Q: What is the starting design, and how does it sit on its target?

A: The target is TssD, a type VI secretion system tube protein from Algoriphagus: MSQFILLTLASSRQGNIAGSVVKAGFEGLIEVFSTSHEIAIESSSSSIRSRFRTKHDVFAITKGIDKATVLLYDSLIRSERFSEMRLDCYSTGEDGSLSRFYSVELKDARIASIKQQLADPSLSPISELEVVSFTYGTITWLFADGSLEASGNATLLN

The binder is a nanobody, numbered sequentially along its chain: QVQLQESGGGLVQAGGSLRLSCAASRSTSFYYAMNWYRQPPGMQRELVATIISPLSIKYADSVKGRFTISRDRARNTVYLQMNSLKPEDTGVYYCNAVLVGVTDLGKEDYWGQGTQVTVSS

The predicted pose of the binder on its target:
């Protein structure tokens, strides 16, 4: 089973932020190689009464350095809010059919960091990859094109 | 841990073809860039091809159009199809797996033992 993750990203100022995907039907999307995200229950350590609340960590992705990279740096420097941020997870069957089985939507997303390591690409396969992390106001999880859905509101980190 | 084993090397005349295989001890379909390197006689090891996903495949300029990397998910195996071979393609070919996760990007890599490819004039 082959899988890939595609990111749709837009802001009011820049419109759609195009990546380098050339596959028909997905032209100009951003491919995401991995994600890292955690929501956990935390008790307050500063209270006599024990309390639990959700803590939302940043949503982080690994992607290739591509034509979107400069626009993402510009968005970071400007602390720009994205009007659309959606990740779609696809699987391919043995017959080549595509199925979008899982999606994540982030509302009021902003870039928190971009980390790059540039090196000689003839020596390292990861020399043209970067890690981009995002904060968000609202996260929505969708399964089977939205037949199952849940949402959560983030607390600001720090 | 990922253990990698290459096979399919050998002696071939210029213009010929070989198909290298890299069997992994567990699935590497996610979180890994799968790579082929080669080490020519007396030279440094160089990256030949990378596959991260069906949408992200890269080749060294010296092999573009002649070599094809592919993956067989069911067998946990990555292939390198080498066509139109040249004497300059002679070397030991190594399979490599590198983590591409957010928190572990490049922190772990795994290498096979290598397979010899010799291309005669």
């Amino acid at each position: 089973m082959s899988q890939f993750i595609l990111l749709t990203l837009a802001s009011s100022r820049q419109g759609n932020i195009a990546g380098s995907v050339v596959k028909a039907g997905f032209e100009g999307l951003i491919e995401v190689f991995s994600t890292s995200h955690e929501i956990a229950i935390e008790s307050s350590s500063s209270s006599i009464r024990s309390r639990f609340r959700t803590k939302h960590d940043v949503f982080a992705i690994t992607k290739g350095i591509d034509k979107a990279t400069v626009l993402l740096y510009d968005s970071l420097i400007r602390s720009e809010r994205f009007s659309e941020m959606r990740l779609d997870c696809y699987s391919t069957g043995e017959d080549g059919s595509l199925s979008r089985f899982y999606s994540v939507e982030l509302k009021d997303a902003r870039i928190a960091s971009i980390k790059q390591q540039l090196a000689d690409p003839s020596l390292s396969p990861i020399s043209e990859l970067e890690v981009v992390s995002f904060t968000y106001g609202t996260i929505t999880w969708l399964f089977a094109d939205g037949s199952l859905e849940a949402s959560g509101n983030a607390t600001l980190l720090n | 841990q990922v253990q990698l084993q290459e096979s399919g090397g050998g002696l071939v005349q210029a213009g010929g073809s070989l198909r290298l295989s890299c069997a992994a001890s567990r699935s590497t379909s996610f979180y890994y860039a799968m790579n082929w390197y080669r080490q020519p006689p007396g030279m440094q090891r160089e990256l030949v091809a990378t596959i991260i996903s069906p949408l992200s495949i890269k080749y060294a300029d010296s092999v573009k159009g002649r070599f094809t990397i592919s993956r067989d998910r069911a067998r946990n195996t990555v292939y390198l199809q080498m066509n139109s071979l040249k004497p300059e393609d002679t070397g030991v070919y190594y399979c490599n797996a590198v983590l591409v996760g957010v928190t572990d990007l490049g922190k772990e890599d795994y290498w096979g033992q290598g397979t010899q490819v010799t291309v005669s004039s």

All structures and binding outcomes here are predictions from modeled complexes, not measurements. The binder's CDR3 lies against target strand residues S34 to S36 and A60 to T62. CDR2 meets target F4, E31, F33 and E128, while binder N35, Y37 and L47 gather around target loop residue P125.

Q: What do S53->Y in CDR2 and V102->W in CDR3 do?

A: The pair is predicted to be strongly harmful, leaving no reliable pose. In the parent, the best design so far, S53 hydrogen-bonds to target E31 and V102 rests on target T35, S36, A60 and I61. Either large ring might crowd its site.

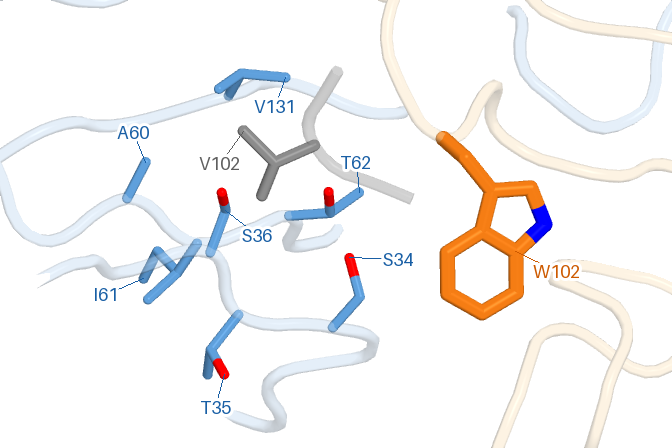
V102->W, overlaid on the parent's pose near target S34 to S36 and A60 to T62, with the old side chain gray, the new orange and the target blue. Here and below, any dashes link polar atoms that lie close in one sampled model; only those that persist from model to model count as bonds in the text.

Q: And K58->R in CDR2 with V100->I in CDR3?

A: Together they are predicted to be beneficial, and both carry forward. R58 retains the salt bridge to target E128. I100 keeps backbone hydrogen bonds to target S34 and T62 and now reaches target L129, although binder V102 loses its backbone bond to S34. Extra nonpolar contact may help, but neither edit is tested alone.

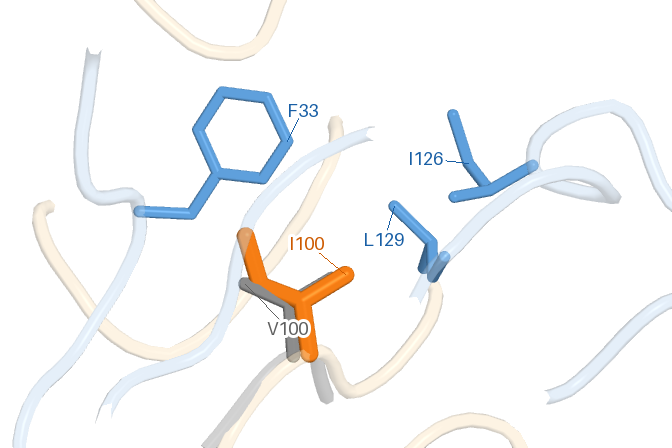
V100->I beside target F33, I126 and L129.

Q: How about F30->R in CDR1 and L105->S in CDR3?

A: This step is predicted to be neutral, so the parent stays. Position 30 lets go of target S2 and I5, and S105 only grazes target L129, where leucine packed. Binder R58 loses its salt bridge and I100 its backbone bonds. New contacts, I100 with target I126 and binder G101 with target T62, may compensate.

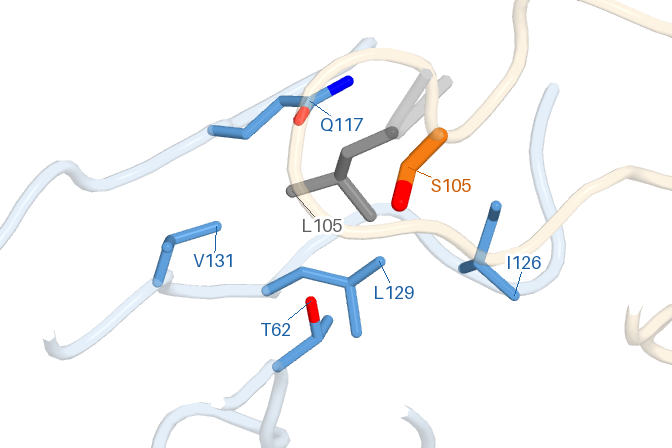
L105->S near target T62, I126 and L129.

Q: What follows from L55->I in CDR2 with V102->H?

A: The combination is predicted to be highly deleterious. I55 meets target F4, K23 and E31 just as leucine does. H102, however, gives up valine's packing and merely brushes target T62, while binder I100 loses its bond to target S34. That suggests a poor fit for the polar ring, without clearing I55.

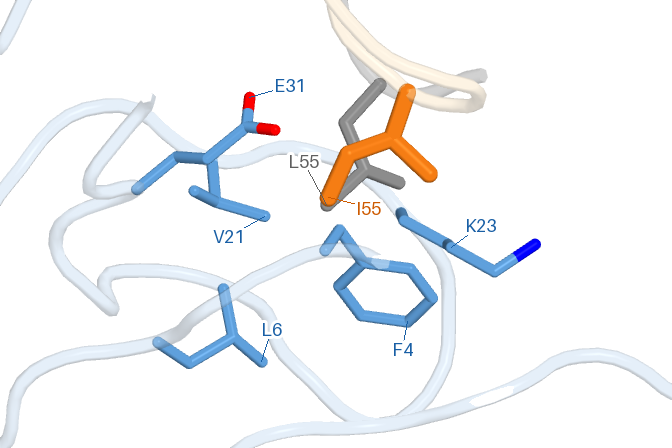
L55->I among target F4, K23 and E31.

Q: What about L105->Y alone?

A: It is predicted to be harmless, with no real gain, and is not kept. Leucine packs against target L129; tyrosine packs against target Q117 and L129 and hydrogen-bonds to their backbones. Those bonds may only repay the cost of displacing water.

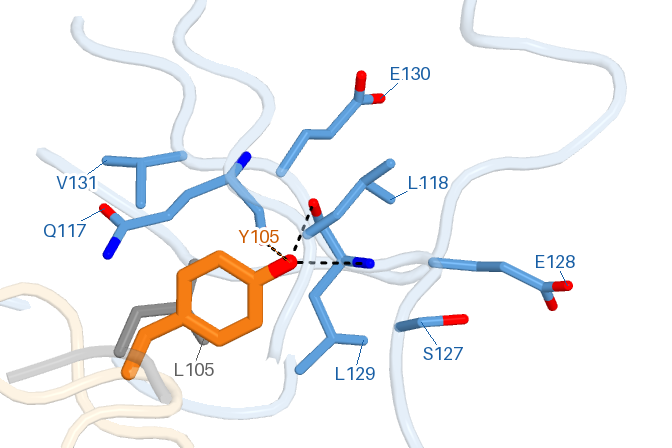
L105->Y beside target Q117 and L129.

Q: And V102->P?

A: Proline is predicted to be helpful and joins the parent. It keeps valine's contacts and adds target S34 and V131. A backbone bond to target S34 is lost from binder I100 and gained by F30. The compact ring plausibly suits this strand surface and may steady CDR3.

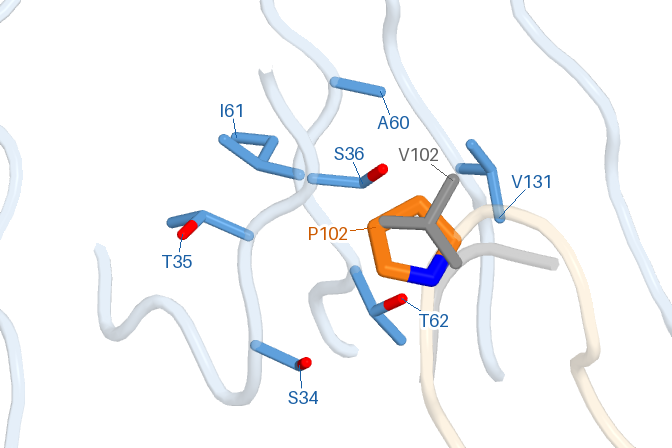
V102->P against target S34 to S36, A60, I61 and V131.

Q: What does V98->W do in CDR3?

A: The edit is predicted to be neutral and is dropped. Tryptophan adds target L129 to valine's contacts with target P125 and I126. But binder T50 and R58 lose hold of P125, and L105 leaves I126 as T50 and I52 reach it. The bulk seems mainly to redistribute contacts.

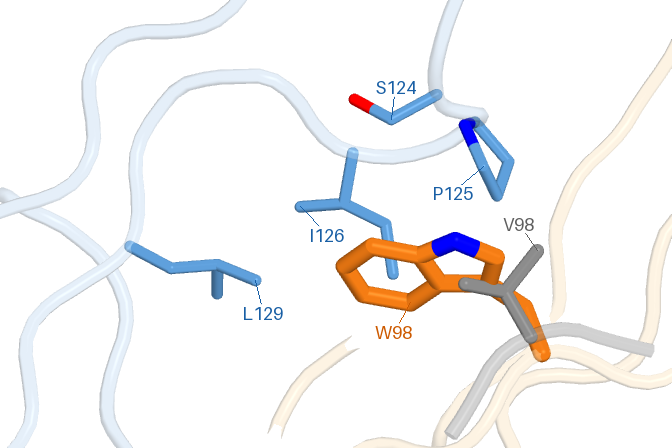
V98->W near target P125, I126 and L129.

Q: How do P54->G and S56->T in CDR2 fare?

A: They are predicted to be very harmful, and no dependable pose emerges. In the parent, P54 touches target Q3, while S56 hydrogen-bonds to target E31 and rests on target F33. Glycine could loosen the loop, or threonine's branch could crowd it.

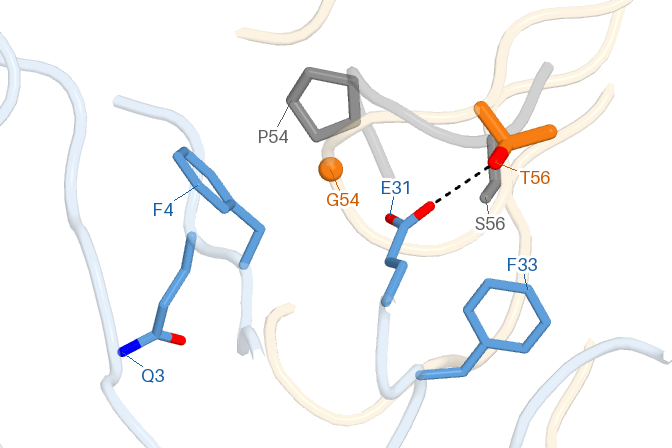
P54->G and S56->T near target Q3, F4, E31 and F33.

Q: What about T50->D in CDR2 with I100->M?

A: This pairing is predicted to be strongly deleterious. T50 packs on target P125, whereas D50 finds no lasting contact, and binder L47 also leaves P125. Binder F30 and R73 lose hydrogen bonds too. M100 adds packing on target F33 and L129 and a backbone bond to target S34, so a charge beside the nonpolar proline is the likelier, though unproven, cause.

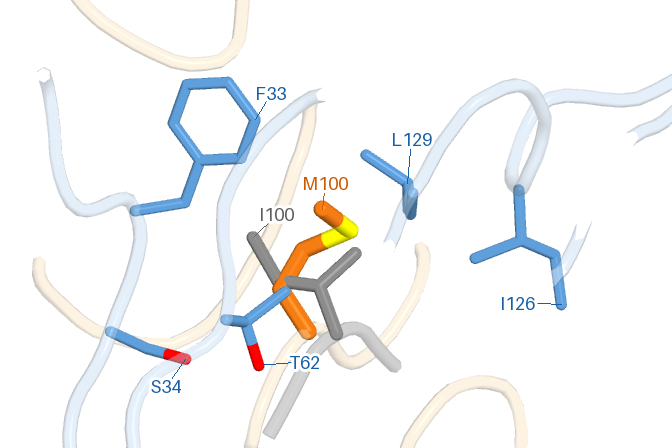
I100->M among target F33, S34, T62 and L129.

Q: And Y31->K in CDR1 with S56->R?

A: These edits are predicted to be beneficial, and both enter the parent. Position 31 has no stable target contact before or after. R56 stays on target F33 but lacks serine's bond to target E31. Binder I100 gains packing on target F33 and S34, while R58, R73 and V98 each lose a contact. These changes do not clearly explain the gain.

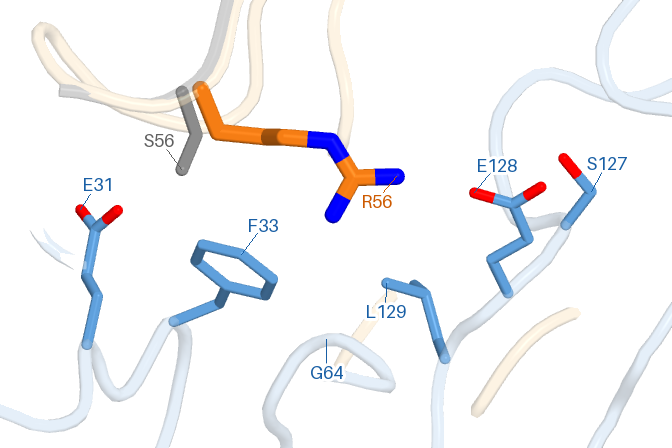
S56->R near target E31, F33 and E128.

Q: What happens with I52->M in CDR2 and P102->G?

A: The step is predicted to be severely harmful. M52 preserves isoleucine's contacts with target F33 and L129. G102 only skims the patch that proline covers, despite a new salt bridge from binder D104 to target K115. Lost packing and a looser CDR3 are plausible causes, though M52 may contribute.

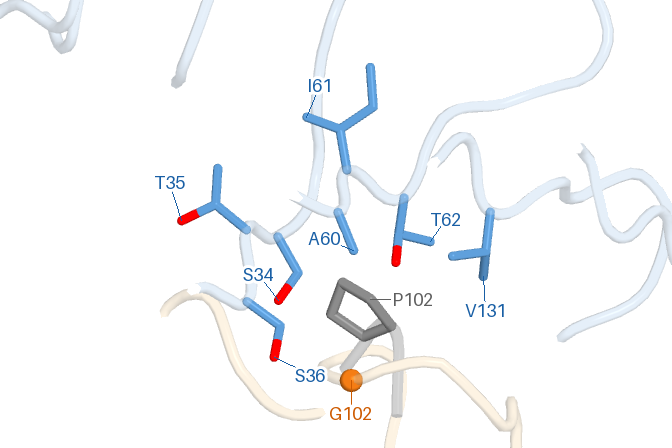
P102->G by target S36, T62 and V131.

Q: What does going back with P102->V do?

A: The reversal is predicted to be deleterious. Valine holds most of proline's contacts, but both it and binder I100 lose their packing on target S34. This agrees with the earlier preference for proline.

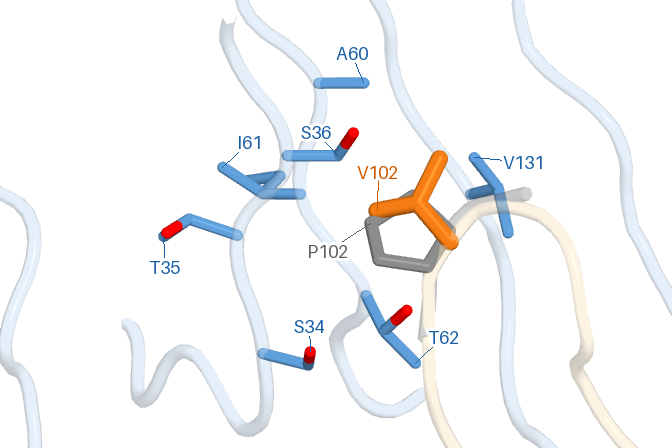
P102->V against target S34 to S36, A60 and I61.

Q: How about G106->S in CDR3?

A: It is predicted to be very harmful, with no trustworthy pose. G106 hardly touches target I126, so lost contact explains little. The loop may need a backbone shape that favors glycine, or lack room for a side chain.

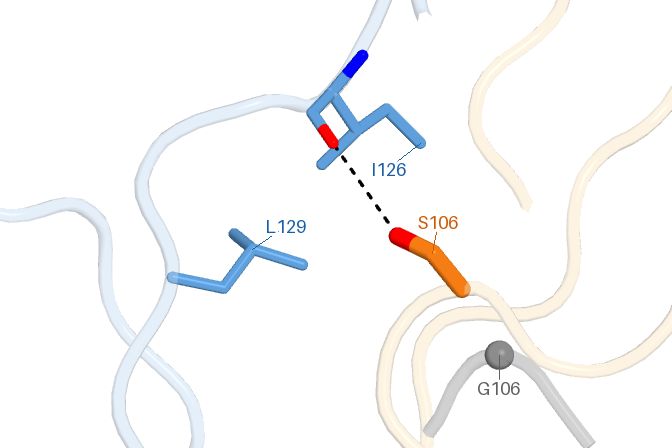
G106->S near target I126 and L129.

Q: And T103->Y, also in CDR3?

A: Tyrosine is predicted to be harmless but no better, so threonine remains. A glancing touch on target S36 becomes packing on target S36 and A60, while binder P102 loses target V131. The gain and loss may cancel.

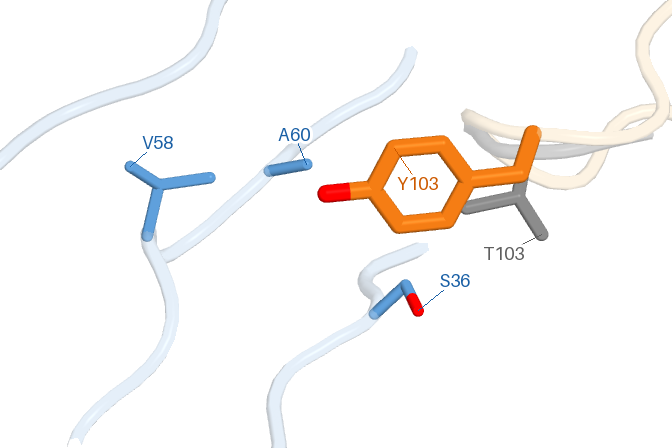
T103->Y beside target S36, V58 and A60.

Q: What about P102->I?

A: Isoleucine is predicted to be strongly deleterious. Proline's broad packing shrinks to faint contact with target T62 and V131. Isoleucine is only one carbon larger than valine, which suggests a tight size limit.

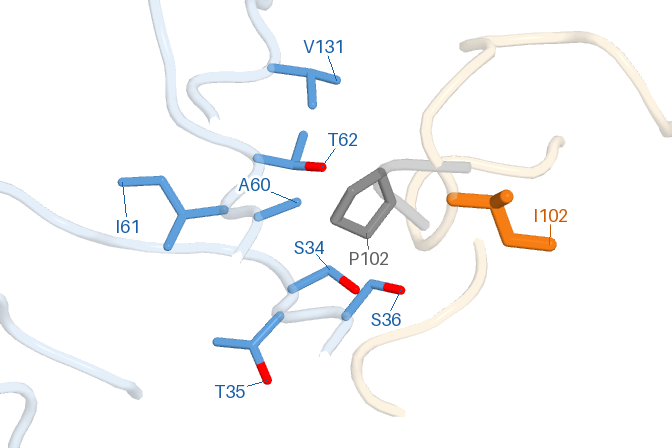
P102->I near target S34 to S36, T62 and V131.

Q: Which design comes out best overall?

A: The one carrying Y31->K, S56->R, K58->R, V100->I and V102->P, which has a confident modeled interface and is predicted to bind far better than the start: QVQLQESGGGLVQAGGSLRLSCAASRSTSFKYAMNWYRQPPGMQRELVATIISPLRIRYADSVKGRFTISRDRARNTVYLQMNSLKPEDTGVYYCNAVLIGPTDLGKEDYWGQGTQVTVSS

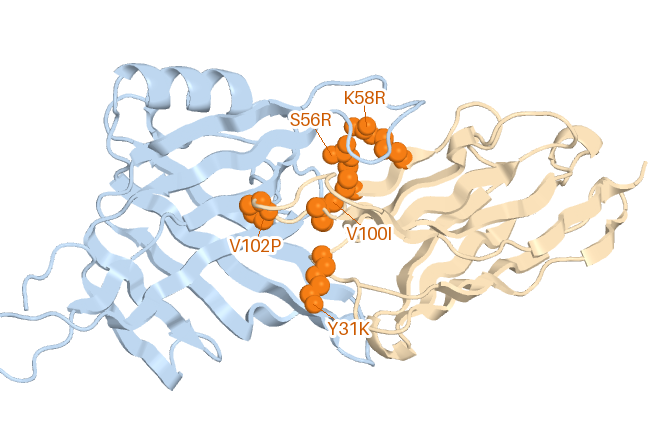
The final complex, with the target pale blue, the binder pale orange and side chains changed from the start as orange spheres.

Q: What does this target want from a binder?

A: The predictions favor a compact, nonpolar residue at binder position 102, proline above valine, against target S34 to S36, A60, I61 and V131. Isoleucine there fares badly, as do designs containing tryptophan, histidine or glycine. They also favor G106, and I100 with its backbone bonded to target T62.

In CDR2, the favored design has nonpolar I52 and L55 on target F33 and F4, P54 in the loop, small polar S53 bonded to target E31, R56 on target F33, and positive R58 facing target E128. Uncharged binder N35, L47 and T50 surround target P125. Y53, G54 with T56, and D50 are worth avoiding, though each appears only in a combined step. Binder positions 98, 103 and 105 accept aromatic rings, but the extra contacts bring no predicted gain.